# An antibody Fv against a Blautia acyltransferase

The Fv covered a patch of strands and loops on this Blautia acyltransferase, bordered by a helix. VH lay over a largely charged region, while VL rested on small polar and aliphatic side chains.

Target: MIELADNVRLSFNVTFVTHDGGTWAFRDNKRYADVIRYGKIYVGEHTFIGTGVIIMPGVTIGKRCVIGAGAVITRDIPANSVAVGVPAKVISTTEQYAEKCLKEQRTYNKEEYLRDKRKYLLEWLK

Starting design: VH: QVQLQQSGAELVKPGASVKLSCKASGYTFTDYYINWVRQRPEQGLEWIGWIFAEIDKTQYNEKFKGKATLTTDTSSSTAYMQLSRLTSEDSAVYFCARNDDDEVMLYWGQGTLVTVSA VL: DIVMTQSPATLSVTPGDRVSLSCRASQSIYGHVHWYQQKSHESPRLLIKYAKRLVSGIPSRFSGSGSGSDFTLSINSVEPEDVGVYYCQNSLELPLTFGAGTKLELK

Here is the predicted structure of the unmutated complex.
């Protein structure tokens, strides 16, 4: 079961893993034969999920998060977080990331941007 | 207006269980977590866990697993915490708190005093 | 578990003083820290979110600063109603954890 709140954006090849396949290793034991582990996945509003992200069962991702491409989300991600890596780790707040982006944008040479606009837009939009 | 109204003080014997309630009003109950926080006499604050009714999910501080059980009744907009096998170390004020949109505990109930005494 | 260490344990002040309360996390928490005030016999009150963001309705004499693992709550001119205990709280990962608190009292 997967629930995405309002304005969640997904990039390409995002995988939602809703069952823990690791239970296969012990389900041939009759004590554990009927063990099924489901994990509802929830993604809070306005969160961006990067390309190739894998979200494991039972994970809750908070509101207004930025999940970096290729991350494997194995634990809950609190709201307002930037998370990257395998396994994913929080590396800043969303606000701190936004401020960093704003500062980097301000360092562009405006004359170079106007002269070579297509190149900058392609690089900037990536 | 968001309000959290907690149940009244409890006086209980060691070994007993108690079920505390936290009735929410002024918002859509399933949209936010309800956290539970313990404060022992002359002590700081300890997070017990939260419950998120939207997806029927709980998270517990490992310290309180086996001690606390969190549930909700969505039809009455009420969160519950059951404390089991009480000892004198469980004597405390217990708060419920609703997160805001930033997942920070903004709205707090008034607290419920639990006293465990032989 | 992330340990939040607050200092000093008690701070005695005179109204009008500028004061600073320290909170140190046992690891970098990337600004996932919040500050609460608790007055005697009351519930905690949220003051500051994410190290620096003042909560609506909180007086502007309160401010927060810091990054990484070191955070500060400042009151630029203490008023008598500011007496109480101040807690910082980690929200980077579970379990959520609080510092032991700093008690602010009047001389």
């Amino acid at each position: 079961m997967i629930e995405l709140a309002d304005n969640v954006r997904l990039s390409f090849n995002v995988t939602f893993v809703t069952h823990d396949g690791g239970t296969w290793a012990f389900r041939d034991n009759k004590r554990y034969a009927d063990v099924i582990r489901y994990g509802k996945i929830y993604v809070g509003e306005h969160t961006f999920i990067g390309t190739g992200v894998i979200i494991m069962p039972g994970v809750t991702i908070g509101k207004r998060c930025v999940i970096g491409a290729g991350a494997v989300i194995t634990r809950d991600i609190p709201a307002n977080s930037v998370a990257v890596g395998v396994p994913a780790k929080v590396i800043s707040t969303t606000e701190q990331y936004a401020e960093k982006c704003l500062k980097e944008q301000r360092t562009y040479n405006k004359e170079e941007y106007l002269r070579d606009k297509r190149k900058y837009l392609l690089e900037w939009l990536k | 207006q968001v309000q959290l109204q907690q149940s009244g003080a409890e006086l209980v014997k060691p070994g007993a269980s108690v079920k505390l309630s936290c009735k929410a009003s002024g918002y859509t109950f399933t949209d936010y977590y309800i956290n539970w926080v313990r404060q022992r006499p002359e002590q700081g604050l300890e997070w017990i866990g939260w419950i998120f009714a939207e997806i029927d999910k709980t998270q517990y501080n490992e310290k309180f697993k086996g001690k606390a059980t969190l549930t909700t009744d969505t039809s009455s907009s009420t969160a519950y915490m059951q404390l089991s096998r009480l000892t004198s170390e469980d004597s405390a004020v217990y708060f419920c708190a609703r997160n805001d949109d930033d997942e920070v505990m903004l709205y707090w109930g008034q607290g419920t005093l639990v006293t465990v005494s032989a | 578990d992330i340990v939040m260490t607050q200092s000093p344990a008690t701070l005695s002040v005179t109204p009008g003083d500028r004061v600073s309360l320290s909170c140190r996390a046992s690891q970098s928490i990337y600004g996932h820290v919040h500050w609460y005030q608790q007055k005697s016999h009351e519930s905690p009150r949220l003051l500051i979110k994410y190290a620096k963001r003042l909560v609506s309705g909180i007086p502007s004499r309160f401010s927060g600063s810091g990054s990484g693992s070191d955070f500060t709550l400042s009151i630029n001119s203490v008023e008598p109603e500011d007496v109480g205990v101040y807690y910082c709280q980690n929200s980077l990962e579970l379990p959520l954890t609080f510092g032991a608190g700093t008690k602010l009292e009047l001389k």

All structures were computed, and every verdict on binding came from a predicted interface score, not from experiment. Numbering runs sequentially along each chain, and residues without a VH or VL label belong to the target. Each variant was built from and compared with the reference, the best design so far.

## 1. VH D101L and VL Y50H

VH Asp101 formed a salt bridge with Lys63, close to the like-charged Glu45. VL Tyr50 hydrogen-bonded to Asn80 and the Ala79 backbone, and packed against Asn80. The double replacement was predicted to impair binding severely, and no reliable pose emerged. Either the lost charge or the shorter ring could have been responsible.

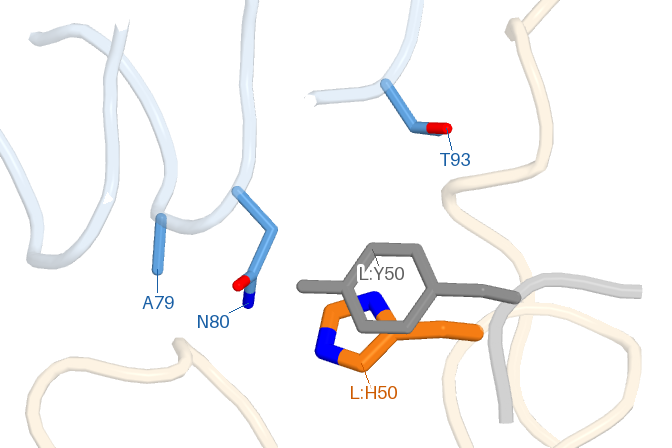
VL Y50H near Ala79, Asn80 and Thr93, with the old side chain gray, the new one orange and target residues blue. The close-ups each come from a single predicted structure, whose polar contacts are dashed; the description keeps to bonds found in a majority of the models.

## 2. VH D101L and E103L

Here the Lys63 partner, VH Asp101, changed together with VH Glu103, which touched Ala79 and hydrogen-bonded to its backbone. The modelled interaction became far weaker, with no dependable placement. Leucine side chains cannot make those polar contacts, although neither replacement could be blamed individually.

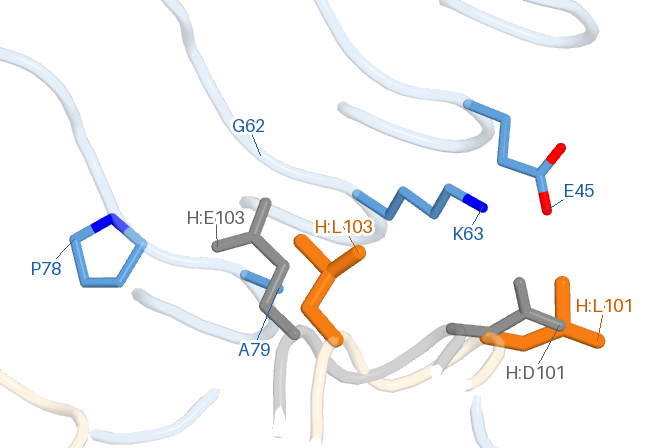
VH D101L and E103L near Glu45, Lys63, Pro78 and Ala79.

## 3. VL Y30N

VL Tyr30, in CDR-L1, lay against the strand formed by Val90, Ile91 and Ser92. With asparagine, the variant was far inferior by the score, and its pose was uncertain. A small amide probably could not cover the strand as a flat ring did.

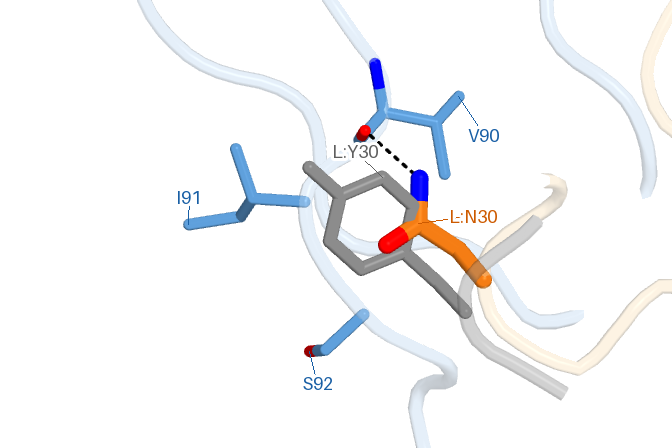
VL Y30N beside Val90, Ile91 and Ser92.

## 4. VH D102N

VH Asp102, in CDR-H3, hydrogen-bonded to Asn80. Exchanging its acid for an amide was expected to hurt badly, and the complex could not be modelled with confidence. Asparagine can also form hydrogen bonds, so that contact alone did not explain the loss. The negative charge may have mattered.

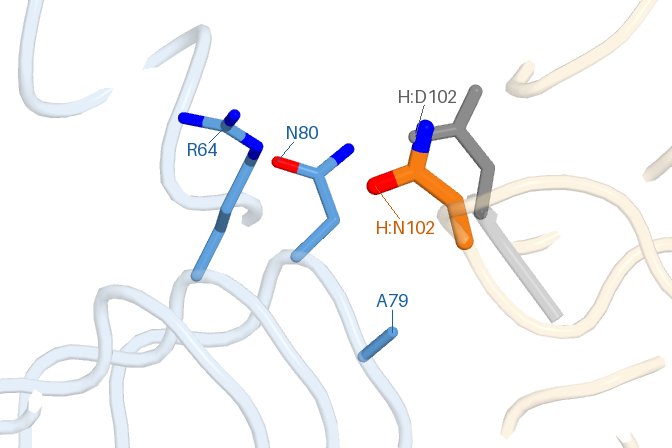
VH D102N near Arg64, Ala79 and Asn80.

## 5. VL Y30D

Aspartate took the place of VL Tyr30 over the Val90–Ser92 strand. Predicted binding fell sharply, leaving no trustworthy pose. The similar results with a neutral amide and an acid suggested that losing the ring mattered more than adding charge.

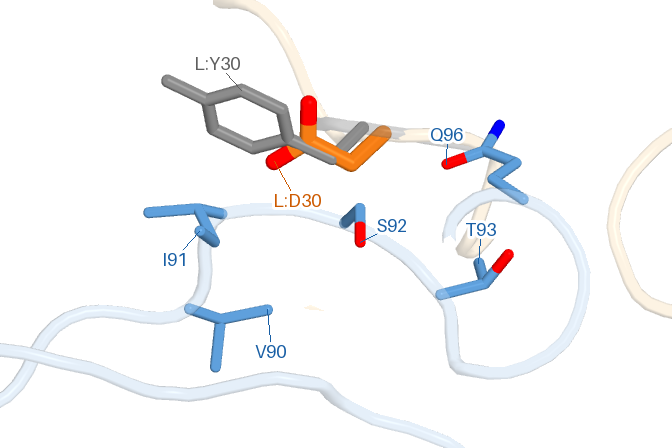
VL Y30D near Val90, Ile91, Ser92, Thr93 and Gln96.

## 6. VH K57N

VH Lys57, in CDR-H2, formed a salt bridge with Asp76 and hydrogen bonds to Thr60 and the Gly58 backbone. The replacement greatly weakened the modelled interaction, and no convincing arrangement was found. Asparagine lacks the positive charge and probably the reach to serve all these partners.

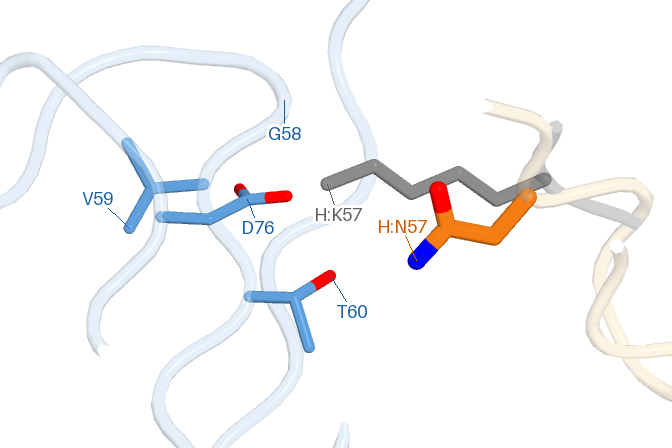
VH K57N, laid onto the earlier design's pose, near Gly58, Thr60 and Asp76.

## 7. VH F52Y and VL Y50W

VH Phe52 packed against Tyr42, and VL Tyr50 engaged Ala79 and Asn80. Enlarging both was predicted to impair binding heavily, with no secure pose. An added hydroxyl at the first site, or a bulkier ring without one at the second, may have fitted poorly.

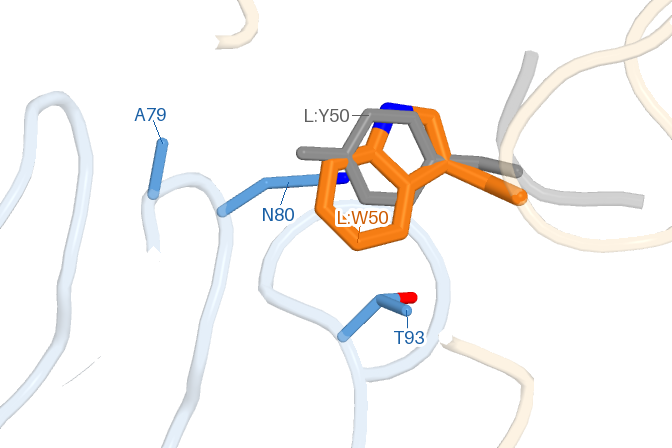
VL Y50W near Ala79, Asn80 and Thr93.

## 8. VH F52Y and I55L

VH Phe52 and Ile55 both rested on Tyr42. This conservative pair of replacements proved far inferior by the score and gave no reliable complex. Packing around Tyr42 may have been sensitive to shape, but F52Y had not been tested alone, so its share was unknown.

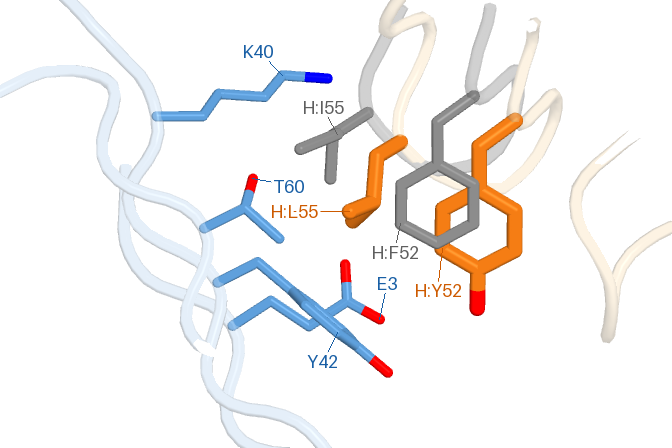
VH F52Y and I55L near Glu3, Lys40, Tyr42 and Thr60.

## 9. VH D31K

VH Asp31, in CDR-H1, had no steady contact with the target. Lysine was predicted to improve binding, and this variant became the reference.

VH Lys31 only grazed Glu3. Elsewhere, Arg64 gained a salt bridge with VH Asp102 and a backbone hydrogen bond with VH Asp101, while VH Gln59 lost its hydrogen bond to Asp76. A more favorable charge near Glu3, or the adjusted CDR-H3 contacts, may have accounted for the gain.

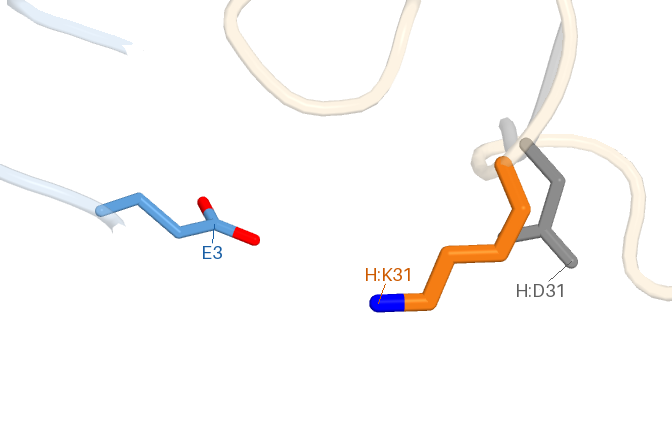
VH D31K near Glu3.

## 10. VH E54R

VH Glu54 packed against Glu3, bringing like charges together. Reversing its charge left predicted binding about the same, and the reference was kept.

VH Arg54 formed a salt bridge with Glu3 and packed against both Glu3 and Tyr42. The VH Gln59 bond to Asp76 returned, but the new Arg64 contacts disappeared, so gains and losses may have cancelled.

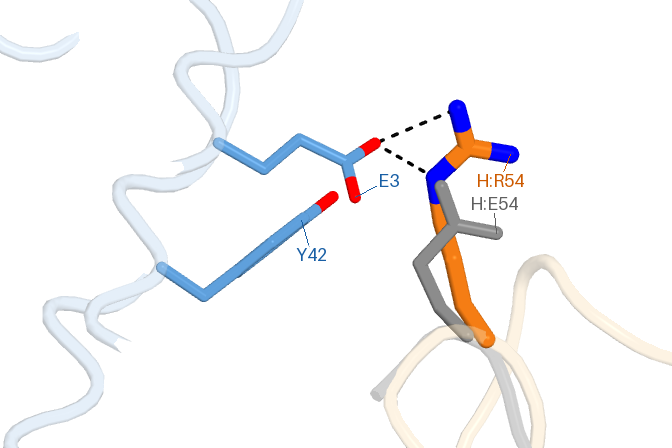
VH E54R beside Glu3 and Tyr42.

## 11. VL Y30H and H32F

In the reference, VL Tyr30 rested on Ile91 and Ser92, while VL His32 touched Pro78 and Thr93 and hydrogen-bonded to Ser81. The modelled interaction grew stronger, and both replacements joined VH D31K in the new reference.

VL His30 packed along Val90–Ser92, hydrogen-bonded to the backbones of Val90 and Ile91, and made a backbone hydrogen bond with Gln96. VL Phe32 gave up the Ser81 bond but spread across Pro78, Asn80, Ser81, Val90, Ser92 and Thr93. VH Gln59 regained Asp76, while VH Glu103 lost a bond to the Lys63 backbone.

Unlike asparagine or aspartate, histidine preserved a ring at VL position 30. Its hydrogen bonds and the broader packing of phenylalanine were both plausible benefits, but could not be separated.

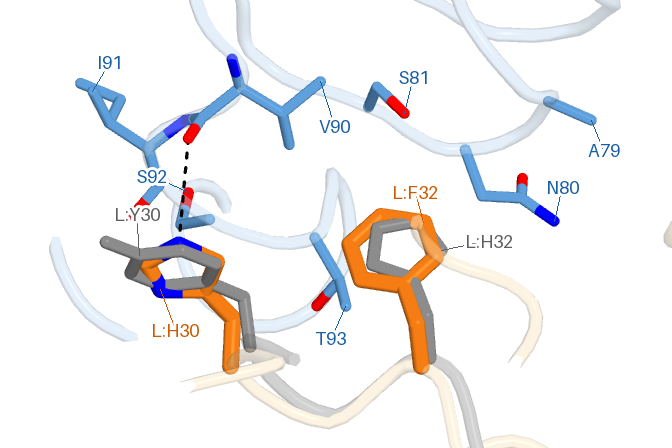
VL Y30H and H32F near Asn80, Ser81, Val90, Ile91, Ser92 and Thr93.

## 12. VH E54R

VH Glu54 still lay against Glu3 when arginine was tried in the new reference. The variant was essentially level by the score and was not carried forward. VH Arg54 again formed a salt bridge with Glu3, this time with no other contacts changing. The contacts did not explain why this brought no benefit.

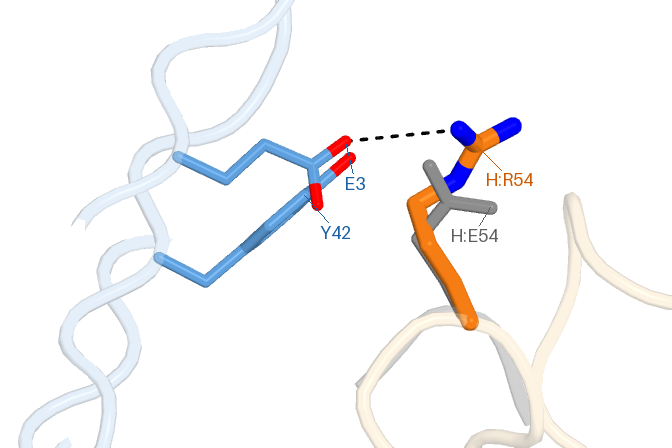
VH E54R near Glu3 and Tyr42.

## 13. VL L92Q

VL Leu92, in CDR-L3, packed against Val90. Glutamine was expected to hurt considerably, and no credible pose remained. A polar amide was probably a poor partner for the hydrocarbon side chain of valine.

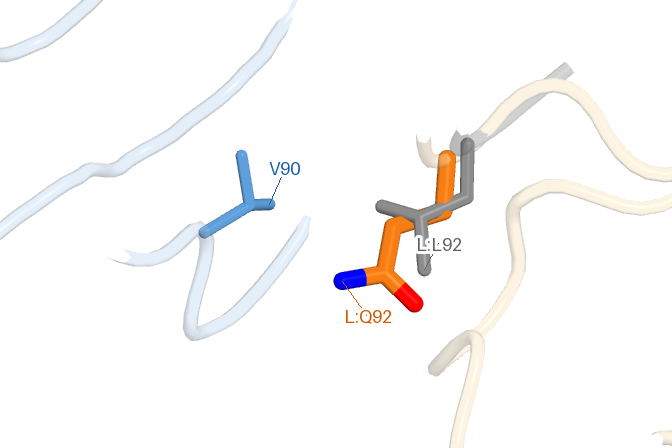
VL L92Q beside Val90.

## 14. VH F52L and K57Y

VH Phe52 contacted Tyr42, and VH Lys57 engaged Gly58, Thr60 and Asp76. The modelled interaction weakened drastically, without a well-defined pose. Losing the lysine's charge could have sufficed, judging from K57N, so the effect of F52L stayed unresolved.

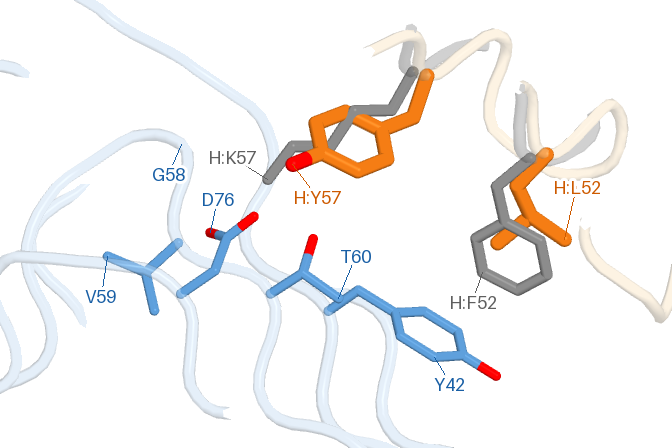
VH F52L and K57Y, laid onto the earlier design's pose, near Tyr42, Gly58, Thr60 and Asp76.

## What the predictions favored

The best design was variant 11, carrying VH D31K, VL Y30H and VL H32F. It was far superior to the start by the score, although its modelled interface was only moderately confident.

Final design: VH: QVQLQQSGAELVKPGASVKLSCKASGYTFTKYYINWVRQRPEQGLEWIGWIFAEIDKTQYNEKFKGKATLTTDTSSSTAYMQLSRLTSEDSAVYFCARNDDDEVMLYWGQGTLVTVSA VL: DIVMTQSPATLSVTPGDRVSLSCRASQSIHGFVHWYQQKSHESPRLLIKYAKRLVSGIPSRFSGSGSGSDFTLSINSVEPEDVGVYYCQNSLELPLTFGAGTKLELK

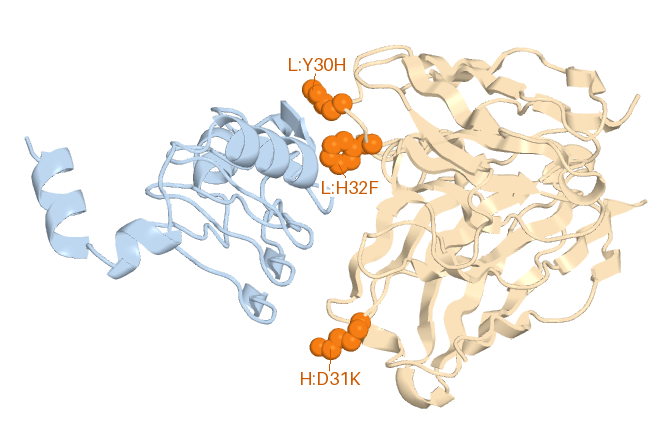
The final complex, with the target pale blue, the binder pale orange and side chains that differ from the start as orange spheres.

On VL, the predictions favored rings over the Val90–Thr93 strand, with histidine at 30 and phenylalanine at 32 as a pair, and a hydrophobic leucine at 92 against Val90. On VH, they favored a long, positive side chain at 57 for Asp76, an acid at 102 by Asn80, and lysine over aspartate at 31. Charge reversal at VH 54 offered no advantage.

VH Phe52 and Ile55 on Tyr42, VH Asp101 on Lys63, VH Glu103 on Ala79 and VL Tyr50 on Asn80 also appeared worth keeping, though they were changed only in pairs. The VL Arg53 salt bridge with Glu95 went untested. The clearest things to avoid were small polar side chains at VL 30, a polar amide at VL 92, and removal of the charge at VH 57 or 102.